Antibody Fv variants against a copper-translocating P-type ATPase

An arginine projects from a helix at the centre of this site on a copper-translocating P-type ATPase from Spongiibacteraceae. Another arginine lies to one side of it, and on the other the helix runs into an acidic stretch and a loop.

Target sequence: MSASKRNTPSSVHNKTTLQLTILGMNCGACVGRITRALNELDGIDGVEINLAAKTADIIVNDADIDSDTIIAAIAEAGYQASPIALANHE

Starting Fv: VH: QVQLQQWGAGLLKPSETLSLTCAVYGGSLDNAPWSWIRQPPGKGLEWIGEIDQSGGTKYNPSLKSRVTMSVDTSKNQFSLKVSSVTAADTAVYFCARLDVTENALDVWGKGTTVTVSS VL: QSVLTQPPSASGTPGQRVSISCSGSSSNIGIFQVWWYQQLPGTAPKLLIFRNKKRPSGVPDRFSGSKSGTSASLAISGLRSEDEADYYCAARDSSLKAVVFGTGTKVTVL

All structures and effects on binding described here come from a structure prediction model, not from experiments. Numbering is sequential along each chain rather than by an antibody scheme. Binder residues are marked VH or VL, and unmarked residues belong to the target. Each step is made on, and compared with, the best design so far, called the parent.

Step 1 is VH V100L in CDR-H3, where the valine rests against Thr35 and Arg36. Predicted binding is about the same, so the parent stays. Leucine touches only Arg36, and its extra carbon appears to add nothing useful.

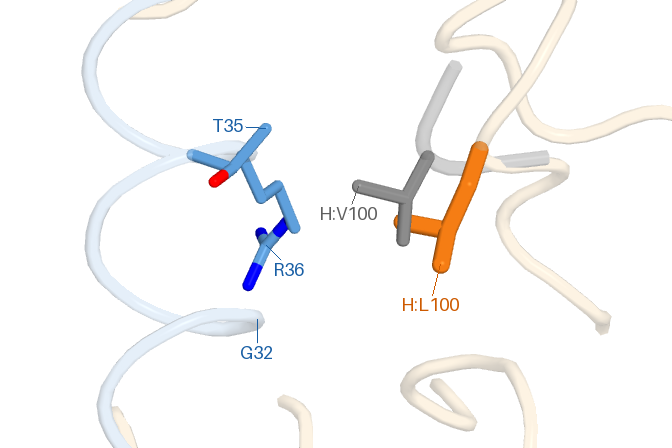
VH V100L beside Gly32, Thr35 and Arg36, with the old side chain in gray, the new one in orange and target residues in blue. Here and below, any dashes link polar atoms that lie close in one sampled model; the text counts only contacts that most of the models share.

Step 2, VH N103T, replaces a CDR-H3 asparagine that lies against Asn39 and Glu40. The variant matches the parent in silico and is set aside. Threonine also reaches Arg36, but VH Val100 loses that residue and VL Gln33 loses its hydrogen bond to the Leu41 backbone, so the changes may cancel.

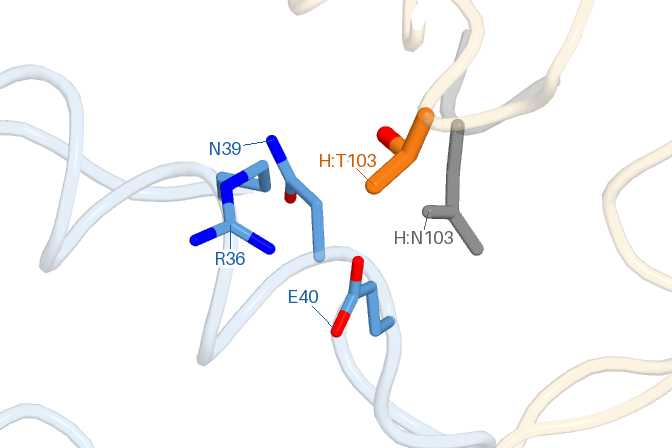
VH N103T with Arg36, Asn39 and Glu40.

In step 3, VH D52N neutralizes a CDR-H2 aspartate that forms a salt bridge with Arg33. The result is a comparable predicted binder and is not kept. Asparagine finds no steady partner, and the pose shifts: VH Leu98 and VH Val100 leave Arg36, while VL Gln33 loses its backbone hydrogen bond with Glu40 and touches Asp42. The contacts do not explain why these losses cost so little.

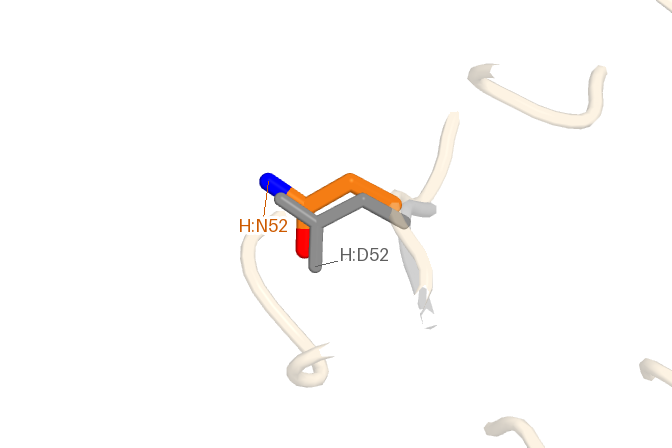
VH D52N, with the old binder laid onto the new pose and no target residue near enough to draw.

Step 4 makes VH L98M in CDR-H3, where the leucine contacts Arg36. Computed binding holds level, and the parent remains. Methionine makes no lasting contact and VH Val100 also comes off Arg36, which suggests that these aliphatic contacts contribute little here.

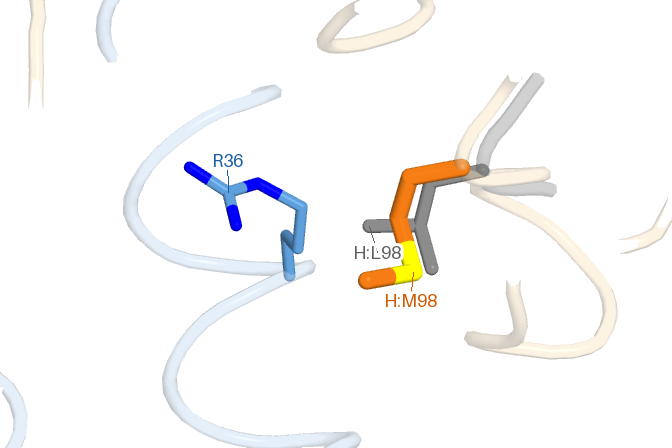
VH L98M next to Arg36.

Step 5 is VL N52R, at a CDR-L2 asparagine that hydrogen bonds to Asp42. It ties with the parent in silico and is dropped. Arginine forms a salt bridge with Asp42, and the VH Thr101 backbone gains a hydrogen bond to Asn39. The charge pair may only repay the cost of desolvating and ordering a long side chain.

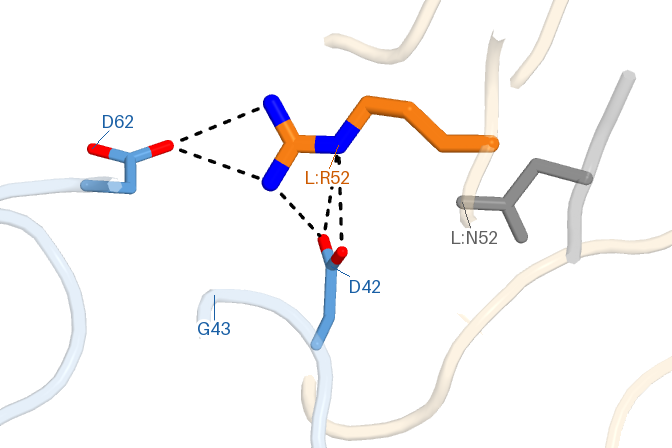
VL N52R with Asp42, Gly43 and Asp62.

Step 6 is the double substitution VH E50Q/N103Y. The CDR-H2 glutamate forms a salt bridge with Arg36, and the asparagine touches Asn39 and Glu40. Predicted binding hardly moves, and neither substitution is retained. The glutamine has no steady contact, while the tyrosine lies against Arg36 and Asn39. VH Val100 loses Arg36, VL Ile31 reaches Thr69, and the positive charge of VH Lys58 is no longer near Arg36. Reduced repulsion and new packing could offset the lost salt bridge.

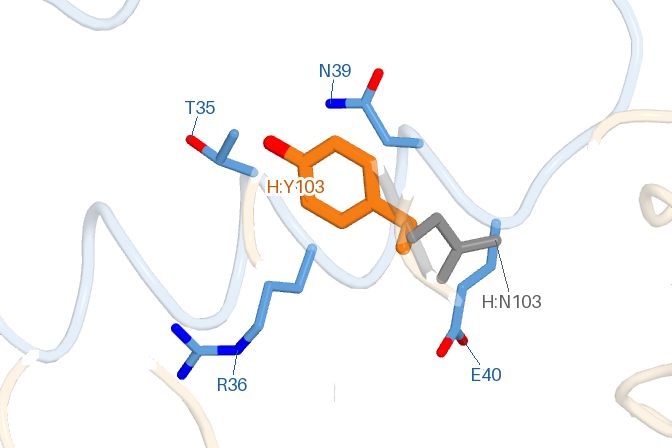
VH N103Y among Thr35, Arg36, Asn39 and Glu40.

Step 7, VL Q33N, shortens a CDR-L1 side chain at the end of the target helix. The glutamine hydrogen bonds to the backbone of Asn39 and Leu41, pairs backbone to backbone with Glu40, and leans on Glu40 and Leu41. The variant is a better predicted binder and becomes the parent. Asparagine keeps those hydrogen bonds and gives up only the packing against Leu41. An amide suits the exposed backbone at a helix end, but both residues offer one, so the contacts leave the gain unexplained.

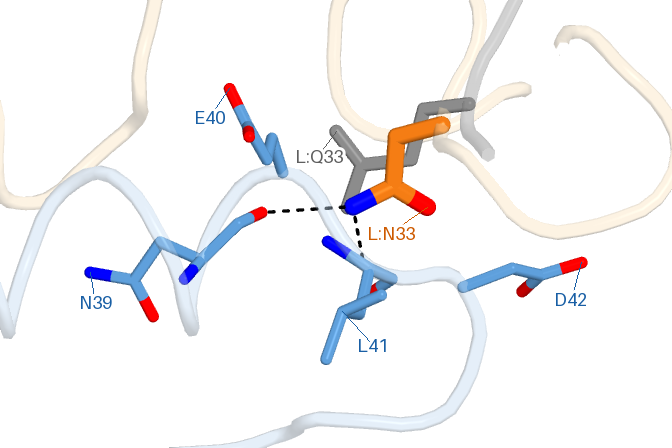
VL Q33N with Asn39, Glu40, Leu41 and Asp42.

Step 8 is VH P33F in CDR-H1, where the proline has no steady contact with the target. It outperforms the parent in silico by a wide margin and is carried forward. The phenyl ring settles against Gly32, Arg33 and Arg36. Glycine leaves room on the helix surface, and arginines pair well with aromatic faces, so the ring probably fills a space that proline left empty.

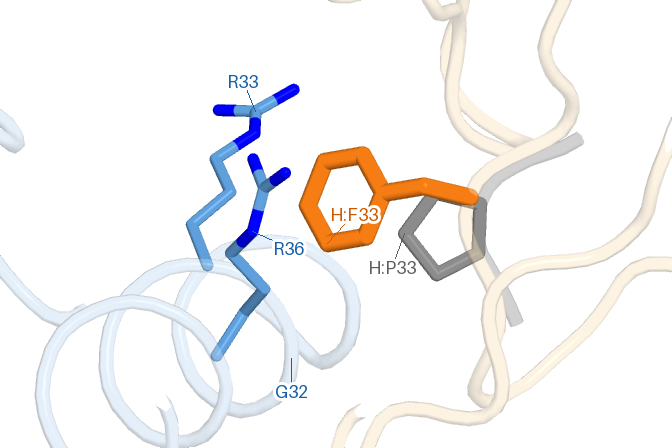
VH P33F with Gly32, Arg33 and Arg36.

Step 9, VL N33R, replaces the asparagine that hydrogen bonds to the backbone of Asn39, Glu40 and Leu41. Modelled binding is much the same, so asparagine stays. Arginine preserves these bonds, lies along Glu40, Leu41 and Asp42, and adds a salt bridge to Asp42 and a hydrogen bond to the Ile44 backbone. However, VL Arg51 loses its hold on Asn39, so one arginine may be gaining at the other's expense.

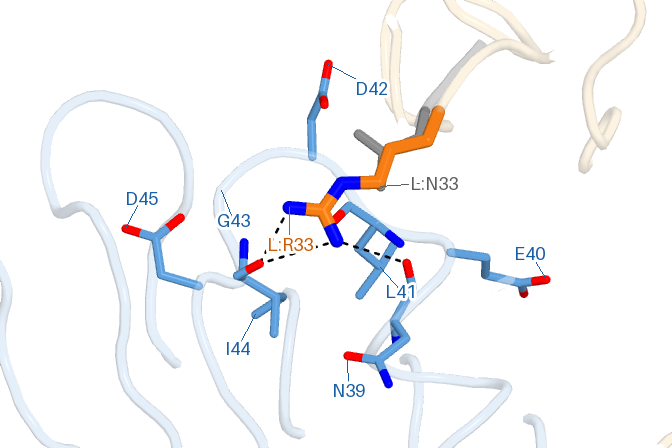
VL N33R along the target stretch from Asn39 to Asp45.

Step 10 is VH T101G/VL R51K. The CDR-H3 threonine bonds to Asn39 through its backbone, while the CDR-L2 arginine touches Asn39 and hydrogen bonds to it and to the Ile44 backbone. The pair draws level with the parent in silico and is not adopted. Glycine keeps the backbone bond, lysine only grazes Asn39, and VH Leu98 loses Arg36. The lost contacts seem dispensable, at least in this combination.

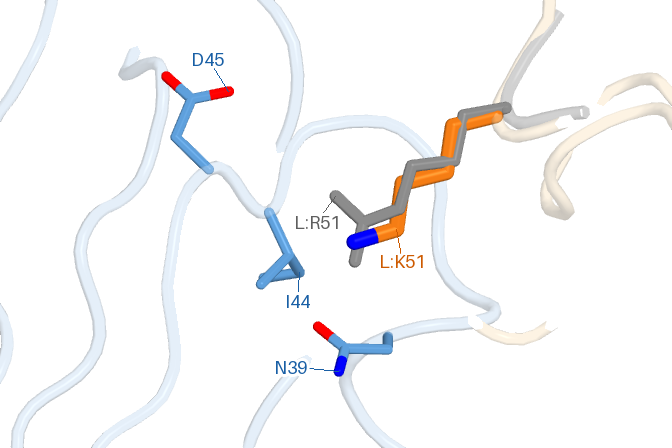
VL R51K with Asn39, Ile44 and Asp45.

In step 11, VH S54E lengthens a CDR-H2 serine that just brushes Ala29 and Arg33. The variant is neither a better nor a poorer predicted binder, and serine remains. Glutamate contacts Cys27 and Ala29 but forms no salt bridge with Arg33, which may be why its charge brings no benefit.

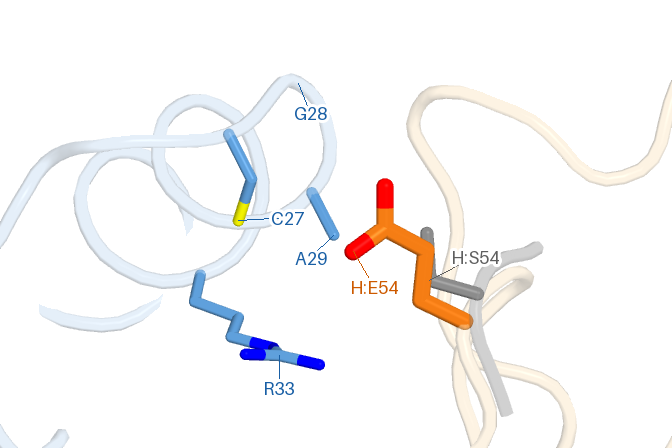
VH S54E with Cys27, Gly28, Ala29 and Arg33.

Step 12 is VL F32E in CDR-L1, where the phenylalanine rests on Glu40 and Leu41. This is a far poorer predicted binder and is discarded. The variant cannot be placed reliably on the target, so its contacts are unknown. A likely cause is repulsion, since the substitution puts a negative charge near Glu40 and Asp42.

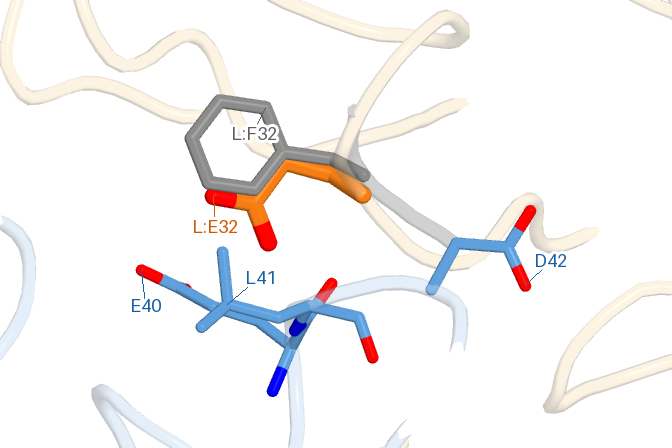
VL F32E, laid onto the parent's pose, with Glu40, Leu41 and Asp42.

Step 13 is VH G56F/VL F32K. The CDR-H2 glycine scarcely reaches Arg33, and VL Phe32 sits against Glu40 and Leu41. Together the substitutions outperform the parent in silico, and both are kept. VH Phe56 lies against Arg33, while VL Lys32 retains the old packing and adds a salt bridge to Glu40. Hydrogen bonds appear from VH Ser54 to Arg33 and from VH Asn103 to the Asn39 backbone, and VL Asn33 touches Glu40, although VH Phe33 loses Gly32. A ring beside arginine and a cation beside acids are both plausible gains, but neither is tested alone.

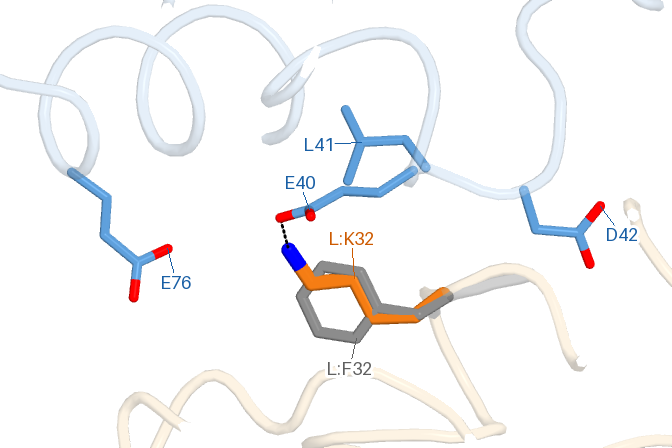
VL F32K with Glu40, Leu41, Asp42 and Glu76.

Step 14 makes VH N103P, at the asparagine that touches Asn39 and Glu40 and now bonds to the Asn39 backbone. A better predicted binder results, and it takes over as parent. Proline contacts Arg36, Asn39 and Glu40. VL Lys32 leaves Glu40 for a salt bridge with Glu76, VL Trp35 meets Glu40, and VH Lys58 bonds to the Glu76 backbone, while VH Val100 loses a backbone bond to Asn39. Threonine reaches the same residues without benefit in step 2, so proline may help by stiffening CDR-H3, though the parents differ.

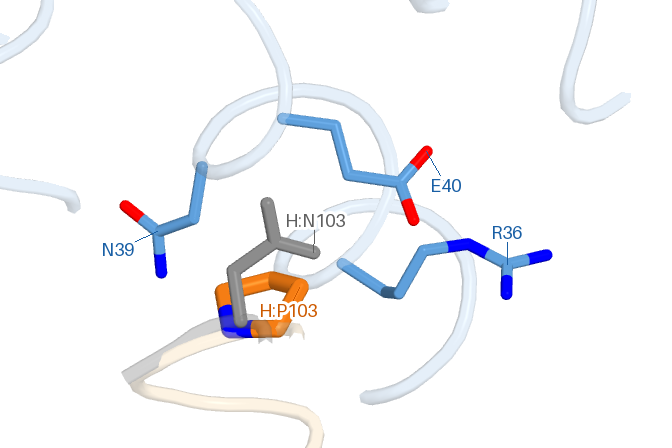
VH N103P with Arg36, Asn39 and Glu40.

Step 15, VH D52E, extends the aspartate paired with Arg33. Computed binding is essentially unchanged, and aspartate stays. Glutamate keeps the salt bridge and also lies against Arg33, while VH Val100 loses Arg36, apparently an even trade.

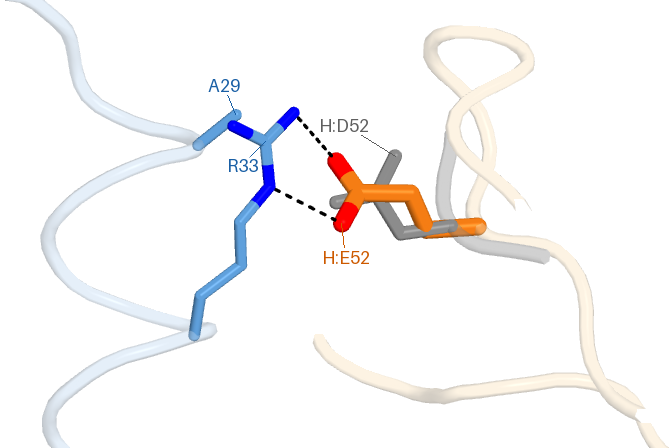
VH D52E with Ala29 and Arg33.

Step 16 is VH T101G alone, at the threonine whose backbone bonds to Asn39. It performs like the parent in silico and is not taken up. The bond survives, and the VH Val100 backbone regains its own bond to Asn39. This position seems to work through its main chain.

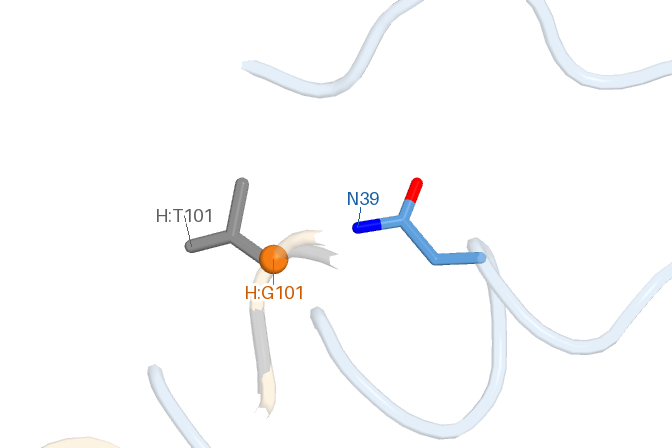
VH T101G next to Asn39.

The best design overall comes from step 14 and carries VH P33F/G56F/N103P and VL F32K/Q33N. It is a far better predicted binder than the starting Fv, and its interface is modelled with confidence.

Final Fv: VH: QVQLQQWGAGLLKPSETLSLTCAVYGGSLDNAFWSWIRQPPGKGLEWIGEIDQSGFTKYNPSLKSRVTMSVDTSKNQFSLKVSSVTAADTAVYFCARLDVTEPALDVWGKGTTVTVSS VL: QSVLTQPPSASGTPGQRVSISCSGSSSNIGIKNVWWYQQLPGTAPKLLIFRNKKRPSGVPDRFSGSKSGTSASLAISGLRSEDEADYYCAARDSSLKAVVFGTGTKVTVL

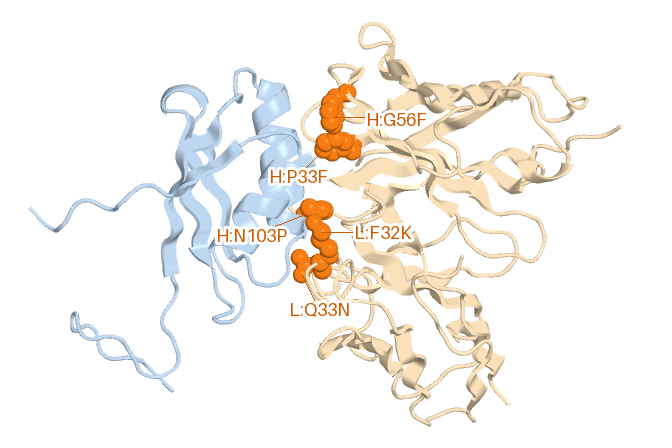
The final complex, with the target in pale blue, the binder in pale orange and side chains that differ from the start as orange spheres.

The predictions favor a binder that meets the target's arginines with aromatic rings. The clearest case is phenylalanine at VH 33, against Arg33 and Arg36. Phenylalanine at VH 56 by Arg33 and lysine at VL 32 by Glu40 and Glu76 are favored as a pair. At the helix end, the predictions prefer proline at VH 103 and, at VL 33, a hydrogen bond donor for the target backbone, with asparagine ahead of glutamine and arginine about as good as asparagine.

Complementary charges surround this core: VH Glu50 with Arg36, VH Asp52 with Arg33, VL Arg92 with Glu40 and VL Lys67 with Asp42. Yet variants lacking either VH salt bridge hold level in silico, and further bridges to Asp42 bring no predicted gain, nor do the hydrophobic swaps at VH 98 and VH 100. The main thing to avoid, on these predictions, is an acidic side chain at VL 32, facing the target's own acidic patch.